The target was large ribosomal subunit protein eL22 from Digenea.

Target sequence: MVVATAQKKKPQKPSGKKKQVHRFTIGCAPKVIDEDILDMVSLEKYLKERIKVNNKLNNLGKEVHIDHESNSVTVTANIPFSKRYLKYLTKKYLKRHKLRDFLRVVSKSKDSYELRFYNFETEDTDNEDED

Starting antibody Fv, with each chain numbered sequentially: VH: DVQLQESGPSLVKPSQTLSLTCSVTGDSVTGATWSWIRKFPGNRLEYMGYVSIVGTTNYNPSLKSRISITRDTSKNQYYLDLNSVTTEDTATYYCANILGVYWGQGTLVTVSA VL: DIVLTQSPATLSVTPGNSVSLSCRASQSVYTNFHWYQQKSHESPRLLIKYATTLESGIPSRFRGRGRGTRFRLSINSVETEDFGMYFCQQGNGRPSTFGGGTKLEIK

Predicted starting complex, target first:
Amino acid sequence: MVVATAQKKKPQKPSGKKKQVHRFTIGCAPKVIDEDILDMVSLEKYLKERIKVNNKLNNLGKEVHIDHESNSVTVTANIPFSKRYLKYLTKKYLKRHKLRDFLRVVSKSKDSYELRFYNFETEDTDNEDED
Amino acid sequence: DVQLQESGPSLVKPSQTLSLTCSVTGDSVTGATWSWIRKFPGNRLEYMGYVSIVGTTNYNPSLKSRISITRDTSKNQYYLDLNSVTTEDTATYYCANILGVYWGQGTLVTVSA
Amino acid sequence: DIVLTQSPATLSVTPGNSVSLSCRASQSVYTNFHWYQQKSHESPRLLIKYATTLESGIPSRFRGRGRGTRFRLSINSVETEDFGMYFCQQGNGRPSTFGGGTKLEIK
């Protein structure tokens, strides 16, 4: 929930959090990079269109910035923004592009996900990040 | 060991469809992304397109209305179809995986009346 | 389309000397950039992938560097088997594109 841009009111809510930058990255495993099945521009656009701020789409303003590099997309948020919400949106993106049967979204670090091919014999068996 | 080999006609008449086959050995045709690249006289290379490891295709827009790349899992082959050829389509055609680690030997296709 | 401009078009070198080939992209391709060698009557051969990574089996005298729009391929102490055509390729933009090539020839 975004607190900072609401109408200025005399009583302040008890803070959920002080303003803190949240930065999350979606990257790709080497095999996924090599096979060129993902378009980071398309993923960035999807996230820009689907991330809600104040429960509204297309309302990113200065609170959420999204950019990409060749094989990654980074979301930087000045509002409360969960890593799990990013995972949810990324899974929806994969489904929309008919990649959900081929790619899983795996937590690589506190601040990142990695897209990997399913491979039962050699794949890391860590569950998808459920933080 | 992965090997690729192009096959098909060496001479095609204008307005016909150029059809080439790439036979893949040492890997499954569904185990990688496979591409077609051509080299024109004068050493100019053109990336024609690919069929991805997941079966999607990506085509050079300059060819989009004329090109089709497909694969056949049972024969372990993938194919190039280029419609409505002209003499400007005369080139050496290569099959390769997307990153160009493996290449076929290339096949010269001449488009001539 | 992203245009890759290779220079020089031709480079004459005596074996044992070192050379550097340039490739410039019309817009950023980050590090999605590769170098190939093609000798007469042979298929292209991948030398360097992702701007700087030497492909397996390629001699260490080959070195790639650069990111963004400016890339170089260096060959230290050119050997006689190194003569031929060199092409750069970008895979960031669609379609993927190649440079016009640099011919490396004996001086």
């Amino acid at each position: 929930m975004v607190v900072a841009t609401a109408q200025k009111k005399k009583p302040q809510k008890p803070s959920g959090k002080k303003k803190q930058v949240h930065r999350f990255t979606i990257g790709c495993a080497p095999k996924v990079i090599d096979e060129d099945i993902l378009d980071m521009v398309s993923l960035e656009k999807y996230l820009k269109e689907r991330i809600k701020v104040n429960n509204k789409l297309n309302n990113l303003g200065k609170e959420v910035h999204i950019d990409h590099e060749s094989n990654s997309v980074t979301v930087t948020a000045n509002i409360p923004f969960s890593k799990r919400y990013l995972k949810y949106l990324t899974k929806k993106y994969l489904k929309r592009h008919k990649l959900r049967d081929f790619l899983r979204v795996v937590s690589k670090s506190k601040d990142s996900y990695e897209l990997r091919f399913y491979n039962f014999e050699t794949e890391d068996t860590d569950n998808e990040d459920e933080d | 060991d992965v090997q690729l080999q192009e096959s098909g006609p060496s001479l095609v008449k204008p307005s016909q469809t150029l059809s080439l086959t790439c036979s893949v050995t040492g890997d499954s045709v569904t185990g990688a992304t496979w591409s077609w690249i051509r080299k024109f006289p004068g050493n100019r290379l053109e990336y024609m397109g690919y069929v991805s490891i997941v079966g999607t295709t990506n085509y050079n827009p300059s060819l989009k209305s004329r090109i089709s790349i497909t694969r056949d899992t049972s024969k372990n082959q993938y194919y190039l179809d280029l419609n409505s050829v002209t003499t400007e389509d005369t080139a050496t055609y290569y099959c390769a995986n997307i990153l160009g680690v493996y290449w076929g030997q290339g096949t010269l296709v001449t488009v001539s009346a | 389309d992203i245009v890759l401009t290779q220079s020089p078009a031709t480079l004459s070198v005596t074996p044992g000397n070192s050379v550097s080939l340039s490739c410039r992209a019309s817009q950023s391709v980050y590090t999605n950039f590769h170098w190939y060698q093609q000798k007469s009557h042979e298929s292209p051969r991948l030398l360097i992938k992702y701007a700087t990574t030497l492909e397996s089996g390629i001699p260490s005298r080959f070195r790639g560097r650069g990111r963004g729009t400016r890339f170089r391929l260096s060959i230290n102490s050119v050997e006689t088997e190194d003569f031929g055509m060199y092409f750069c390729q970008q895979g960031n933009g669609r379609p993927s594109t190649f440079g016009g090539g640099t011919k490396l020839e004996i001086k």

All structures and binding effects described here were predicted from computer-modelled interfaces, and none was measured.

The first mutant changed heavy serine 52 to methionine and light arginine 94 to tyrosine. The serine had only grazed target Ile37, while the arginine had formed a salt bridge with target Asp36. This pair was predicted to be strongly harmful, and the starting design remained the current lead. The mutant could not be placed reliably on the target. Removing a positive charge beside an aspartate was a plausible cause, though the bulkier methionine may also have interfered.

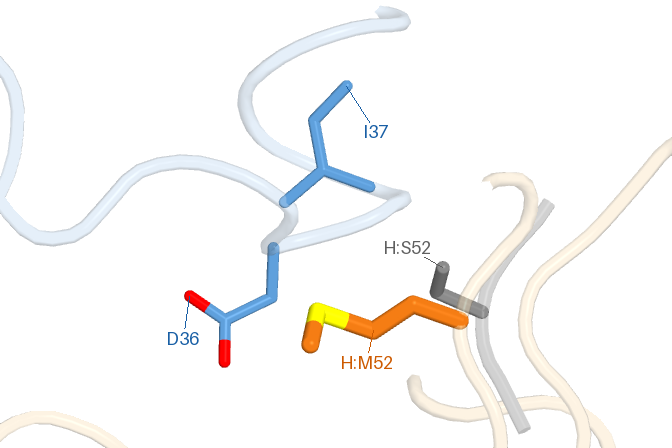
Heavy serine 52 to methionine near target Asp36 and Ile37, with the old side chain gray, the new one orange and target residues blue. In every panel, a dashed line is a polar contact in that particular model; the description keeps to bonds found in a majority of the models.

Next came heavy valine 54 to isoleucine with light tyrosine 30 to threonine. The valine had rested against target Ile37 and Phe102, and the tyrosine against target Ser70. The mutations were predicted to be helpful, and both were carried forward. Heavy Ile54 kept the same hydrophobic partners, perhaps fitting them more closely with its extra carbon. Light Thr30 lay against target His68 and Glu69. Light Thr31 and Asn92 gained hydrogen bonds to target Ser70 and His68, respectively, and light Arg94 reached target Asp39, although heavy Ile53 lost touch with target Phe117. Removing the large ring may have let the light-chain loops settle closer.

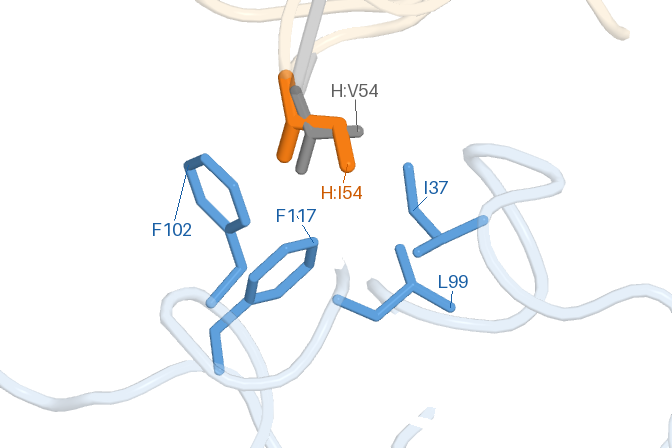
Heavy valine 54 to isoleucine among target Ile37, Leu99, Phe102 and Phe117.

The third mutant combined heavy alanine 32 to leucine with heavy tyrosine 50 to histidine. The alanine had scarcely reached target Glu35. The tyrosine had leaned on target Asp36 and hydrogen-bonded to its side chain and backbone. The combination was predicted to be helpful and became the current lead. Heavy His50 still touched Asp36 but made neither bond, and heavy Leu32 only brushed target Lys31 and Glu35. Elsewhere, heavy Ile53 regained target Phe117, and heavy Leu99 met target Asp34. Contacts at the mutated sites did not explain the gain, which may have come from this neighboring packing.

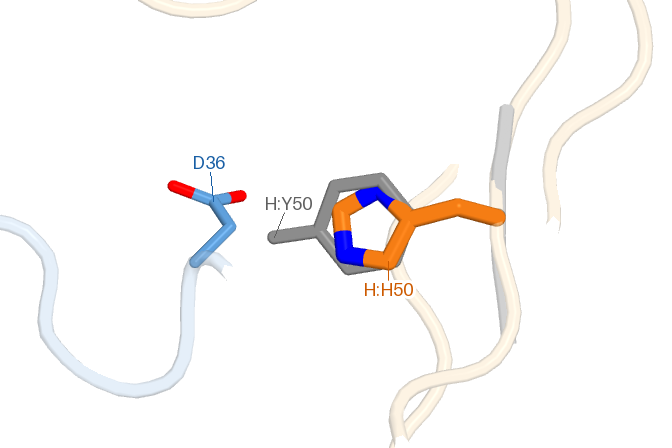
Heavy tyrosine 50 to histidine beside target Asp36.

The fourth mutant changed heavy histidine 50 to tyrosine and heavy isoleucine 54 to valine, restoring the starting residue at each site. The histidine had touched target Asp36, and the isoleucine target Ile37 and Phe102. These reversions were predicted to be very harmful and were dropped. Heavy Tyr50 recovered its hydrogen bonds, and heavy Val54 touched target Leu99 as well as Ile37 and Phe102. However, heavy Ile53 lost target Ile37, heavy Ile98 lost target Glu35, and light Thr30 exchanged its contact with target His68 for a hydrogen bond to Ser70. The added bonds apparently did not make up for the lost packing.

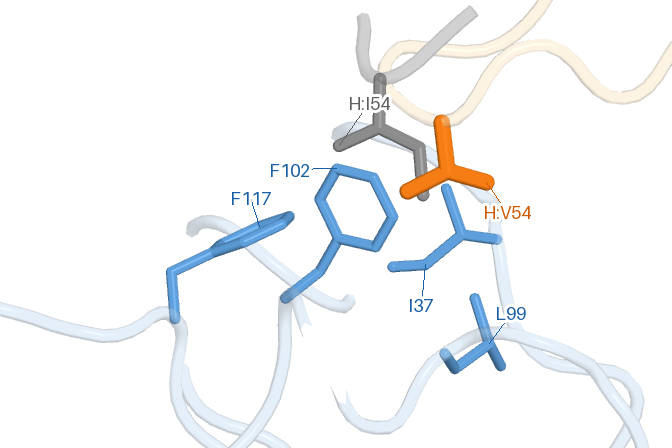
Heavy isoleucine 54 to valine, with target Ile37, Leu99, Phe102 and Phe117.

Heavy isoleucine 54 to valine was then paired with light tyrosine 50 to phenylalanine. The isoleucine had sat against target Ile37 and Phe102, while the tyrosine had contacted target Ile33 and hydrogen-bonded to Asp34. This mutant's changes were predicted to be strongly harmful, so the current lead stood. The antibody adopted a different pose, with heavy Val54 on target Asp39 and light Phe50 on target Phe102 and Phe117. Without its hydroxyl, the ring could no longer bond to Asp34 and may have favored a more hydrophobic patch.

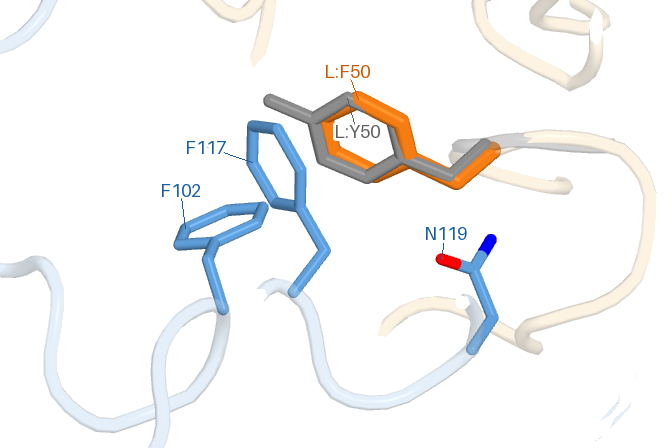
Light tyrosine 50 to phenylalanine near target Phe102, Phe117 and Asn119, with the old binder laid onto the new pose.

The sixth mutant altered the third binding loop of each chain, changing heavy isoleucine 98 to tyrosine and light glycine 93 to arginine. The isoleucine had lain against target Glu35 and Asp36, and the glycine had made no consistent contact. Together they were predicted to be helpful, and both mutations entered the current lead. Heavy Tyr98 rested on Asp36, light Arg93 reached target Val41, and heavy His50 gained a hydrogen bond to Asp36. The long arginine offered packing surface that glycine lacked, and the tyrosine may have helped enclose the aspartate, but their contributions could not be separated.

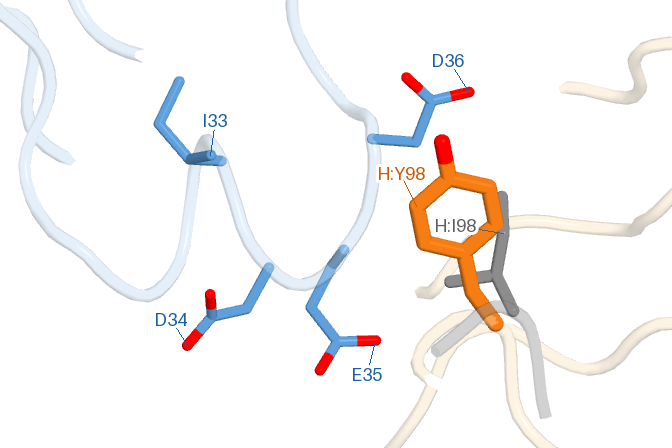
Heavy isoleucine 98 to tyrosine alongside target Ile33, Asp34, Glu35 and Asp36.

In the seventh mutant, heavy leucine 99 to phenylalanine accompanied light tyrosine 50 to phenylalanine. The leucine had pressed against target Asp34, and the tyrosine had bonded to that aspartate while touching Ile33. The result was predicted to be severely harmful, and neither mutation was kept. The pose changed again: both new rings met target Phe102 and Phe117, with heavy Phe99 also contacting target Ile37 and Leu99, and light Phe50 target Tyr118. Clustering these hydrophobic groups seemed a poor substitute for the original hold on Asp34.

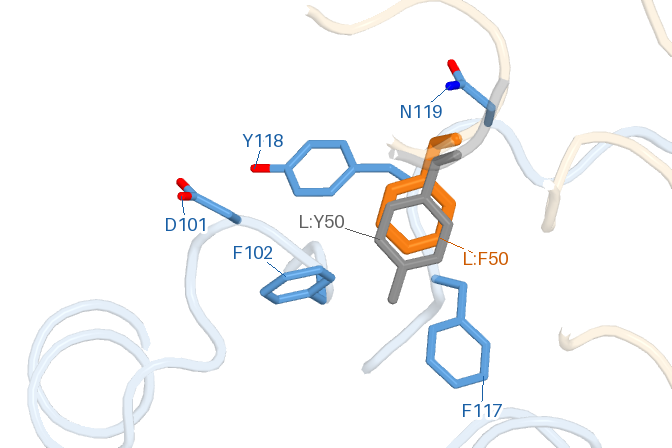
Light tyrosine 50 to phenylalanine near target Asp101, Phe102, Phe117, Tyr118 and Asn119, with the old binder laid onto the new pose.

The eighth mutant carried heavy isoleucine 53 to valine and light threonine 30 to isoleucine. Heavy Ile53 had touched target Glu35, Ile37 and Phe117. The threonine had contacted target His68 and Glu69 and hydrogen-bonded to the backbone of Ser70. The pair was predicted to be very harmful and was set aside. Both new residues kept their packing partners, but light Ile30 lacked the threonine's hydrogen bond. Light Thr31 gained a backbone hydrogen bond with Ser70, while light Arg94 lost a salt bridge to target Asp39. The threonine's hydroxyl may have helped position the light chain, although the shorter valine could also have mattered.

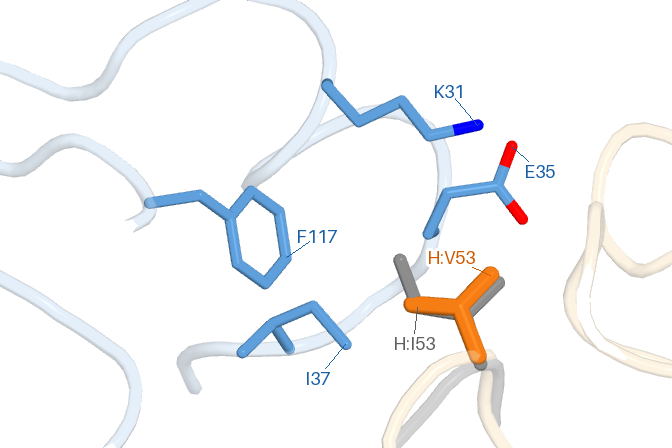
Heavy isoleucine 53 to valine among target Lys31, Glu35, Ile37 and Phe117.

Then came heavy threonine 33 to asparagine and light threonine 31 to methionine. The heavy threonine had nestled against target Glu35, with hydrogen bonds involving both backbone and side chain, and the light threonine had bonded to target Ser70. These mutations were predicted to be strongly harmful, leaving the current lead in place. No dependable pose emerged. Asparagine, though polar, probably could not reproduce threonine's bonding geometry, and methionine had no hydroxyl to offer Ser70.

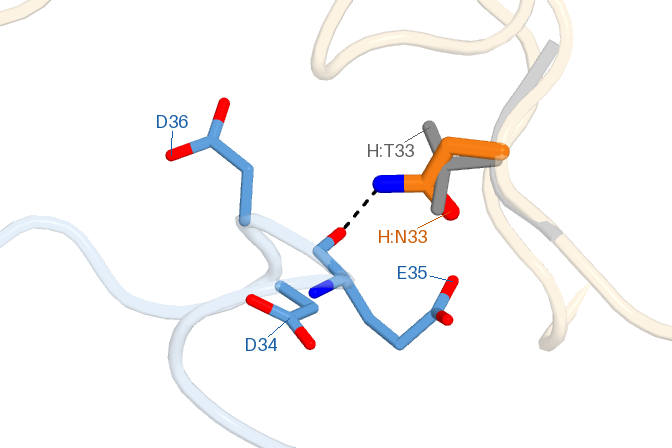
Heavy threonine 33 to asparagine beside target Asp34, Glu35 and Asp36.

The tenth mutant changed heavy asparagine 58 to methionine and light threonine 30 to asparagine. Heavy Asn58 had no regular partner, whereas the threonine had engaged target His68, Glu69 and the Ser70 backbone. The change was predicted to be harmful and was not retained. Heavy Met58 also found no steady partner, and light Asn30 only skimmed those target residues. Light Asn92 lost its bond to His68, and light Arg94 its salt bridge to target Asp39. The losses suggested a loosened light-chain contact, without ruling out an indirect effect of the methionine.

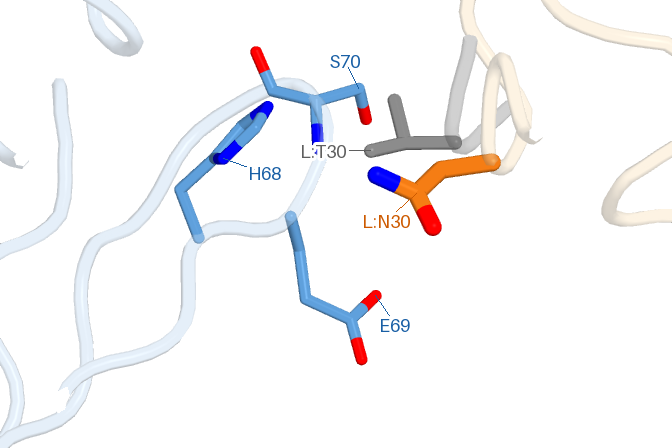
Light threonine 30 to asparagine, with target His68, Glu69 and Ser70.

The eleventh mutant changed neighbors: heavy isoleucine 53 to phenylalanine and heavy isoleucine 54 to alanine. Both had touched target Ile37, with the former also reaching Glu35 and Phe117 and the latter Phe102. This was predicted to be severely harmful, and the current lead was unchanged. The modelled complex was too uncertain to assign contacts. A rigid ring may have crowded one part of the hydrophobic patch while alanine left another uncovered.

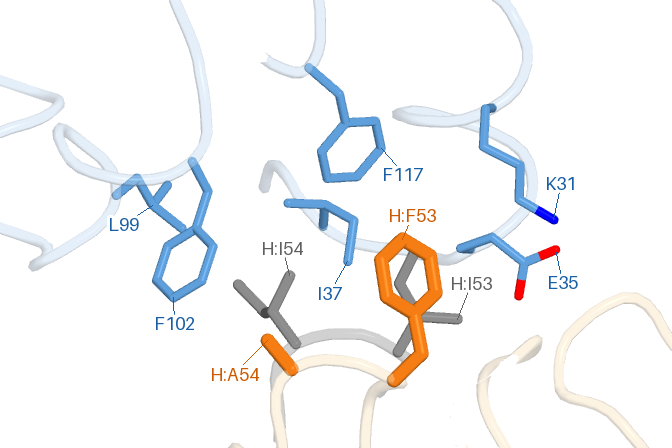
Heavy isoleucine 53 to phenylalanine and isoleucine 54 to alanine, laid onto the earlier pose near target Lys31, Glu35, Ile37, Leu99, Phe102 and Phe117.

Light threonine 31 to histidine was next combined with light tyrosine 50 to phenylalanine. The threonine had hydrogen-bonded to target Ser70, and the tyrosine to target Asp34 while resting on Ile33. Predicted to be strongly harmful, the pair was discarded. The antibody had no convincing placement, possibly because hydroxyl groups anchoring separate parts of the target had been removed together.

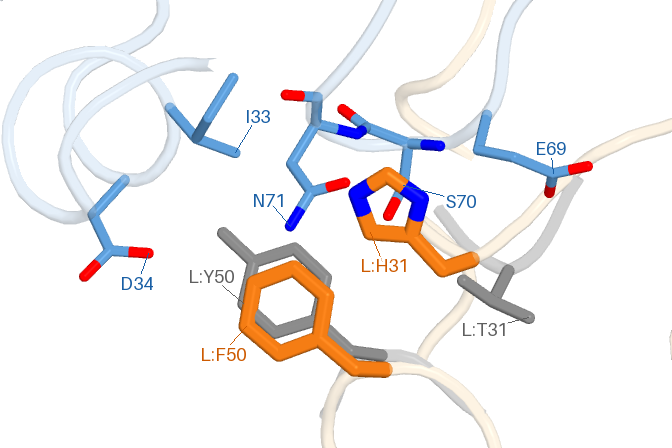
Light tyrosine 50 to phenylalanine and threonine 31 to histidine, laid onto the earlier pose near target Ile33, Asp34, Glu69, Ser70 and Asn71.

The thirteenth mutant changed light threonine 30 to tyrosine and light arginine 94 to glycine. The threonine had contacted target His68 through Ser70. The arginine had formed salt bridges with target Asp36 and Asp39 and bonded to the Asp36 backbone. The mutations were predicted to be very harmful and went no further. Light Tyr30 bonded to His68 and touched Ser70, but light Gly94 made no lasting contact. Heavy His50 lost its packing against Asp36, heavy Ile53 lost target Ile37, and light Asn92 lost its bond to His68. Leaving the acidic loop without its positive partner probably contributed.

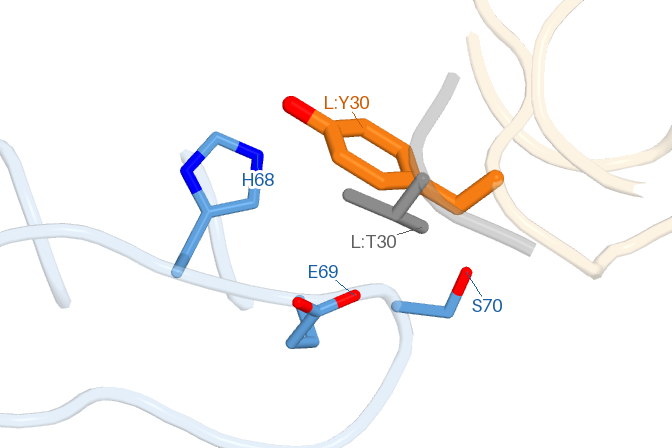
Light threonine 30 to tyrosine beside target His68, Glu69 and Ser70.

Another mutant changed the same positions, light threonine 30 to arginine and light arginine 94 to histidine, again replacing the partners of target His68 through Ser70 and of target Asp36 and Asp39. It too was predicted to be strongly harmful, and the current lead held. Light Arg30 bonded to the His68 backbone and touched Glu69 and Ser70, while light His94 hydrogen-bonded to Asp36 without any salt bridge. Heavy His50 and Ile53 lost the same packing as before, and light Thr31 lost its bond to Ser70. Histidine, shorter and mostly uncharged, seemed unable to span the aspartates as arginine had.

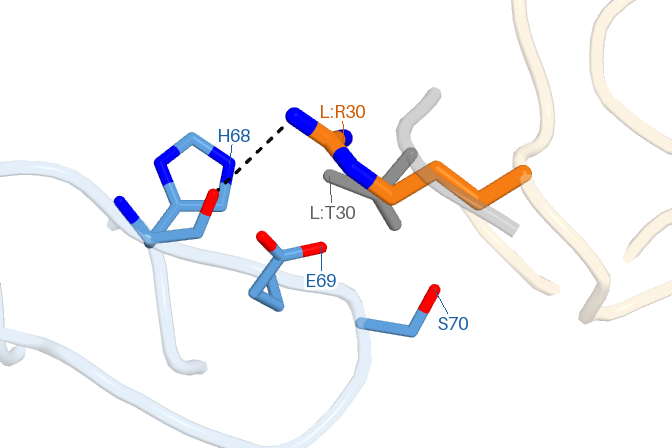
Light threonine 30 to arginine near target His68, Glu69 and Ser70.

The fifteenth mutant joined light asparagine 32 to histidine with light tyrosine 50 to phenylalanine. The asparagine had made only glancing contact with target Ser70, and the tyrosine had engaged target Ile33 and Asp34. The effect was predicted to be severely harmful, so both mutations were rejected. No trustworthy pose was found. Every mutant containing light Phe50 had changed or lost its pose, which implicated the missing hydroxyl even though that mutation was never tested alone.

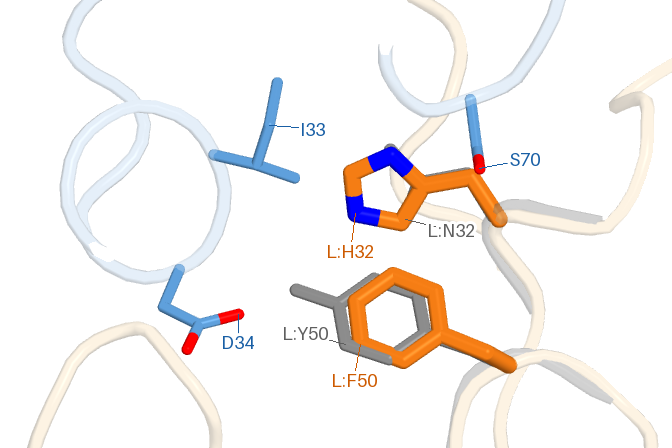
Light tyrosine 50 to phenylalanine and asparagine 32 to histidine, laid onto the earlier pose near target Ile33, Asp34 and Ser70.

The sixteenth mutant carried heavy leucine 32 to valine and heavy isoleucine 54 to leucine. Heavy Leu32 had brushed target Lys31 and Glu35, and the isoleucine had sat against target Ile37 and Phe102. The pair was predicted to be harmful and was not adopted. Heavy Val32 grazed only Glu35, heavy Leu54 kept the same partners, and heavy His50 lost its hydrogen bond to target Asp36. The contacts gave only a partial explanation, but altered side-chain shapes may have shifted the heavy-chain loops.

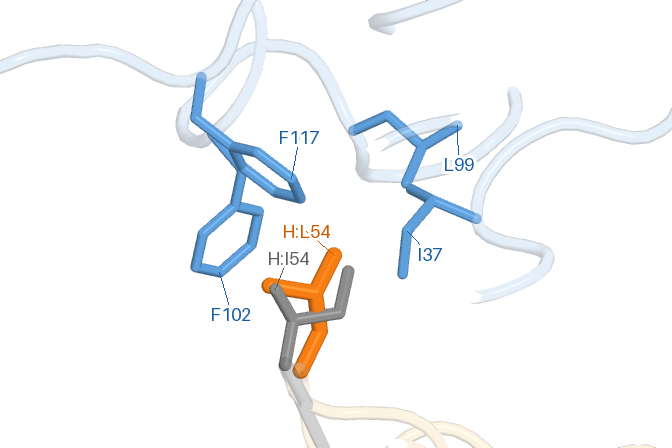
Heavy isoleucine 54 to leucine among target Ile37, Leu99, Phe102 and Phe117.

The best design overall was therefore the sixth mutant, carrying heavy Leu32, His50, Ile54 and Tyr98 with light Thr30 and Arg93. It was predicted to bind far better than the start. Its confidently modelled interface also included a salt bridge from light framework Arg67 to target Glu69.

Final sequence: VH: DVQLQESGPSLVKPSQTLSLTCSVTGDSVTGLTWSWIRKFPGNRLEYMGHVSIIGTTNYNPSLKSRISITRDTSKNQYYLDLNSVTTEDTATYYCANYLGVYWGQGTLVTVSA VL: DIVLTQSPATLSVTPGNSVSLSCRASQSVTTNFHWYQQKSHESPRLLIKYATTLESGIPSRFRGRGRGTRFRLSINSVETEDFGMYFCQQGNRRPSTFGGGTKLEIK

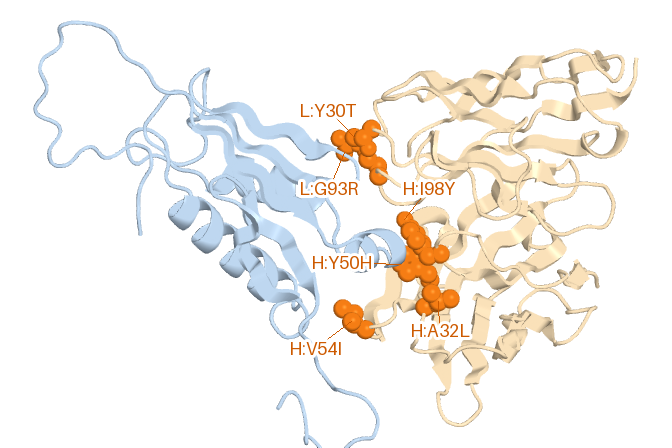
The whole final complex, with the target pale blue, the binder pale orange and side chains that differ from the start as orange spheres.

Because mutations always came in pairs, the preferences at single positions remained inferences. Along the target's acidic stretch from Asp34 to Asp39, the predictions favored precisely placed polar partners: a tyrosine hydroxyl at light 50 for Asp34, a threonine at heavy 33 for Glu35, and a long, positive arginine at light 94 for Asp36 and Asp39. Heavy His50, Tyr98 and Leu99 packed around that stretch, and light Arg93 extended the contact to target Val41. For the hydrophobic patch of target Ile37, Phe102 and Phe117, they favored isoleucines at heavy 53 and 54. For target His68 through Ser70, they favored small, hydroxyl-bearing threonines at light 30 and 31, supported by light Asn92. They argued against removing the light Tyr50 hydroxyl or the light Arg94 charge, replacing those interface threonines, or changing the size or branching of the paired isoleucines.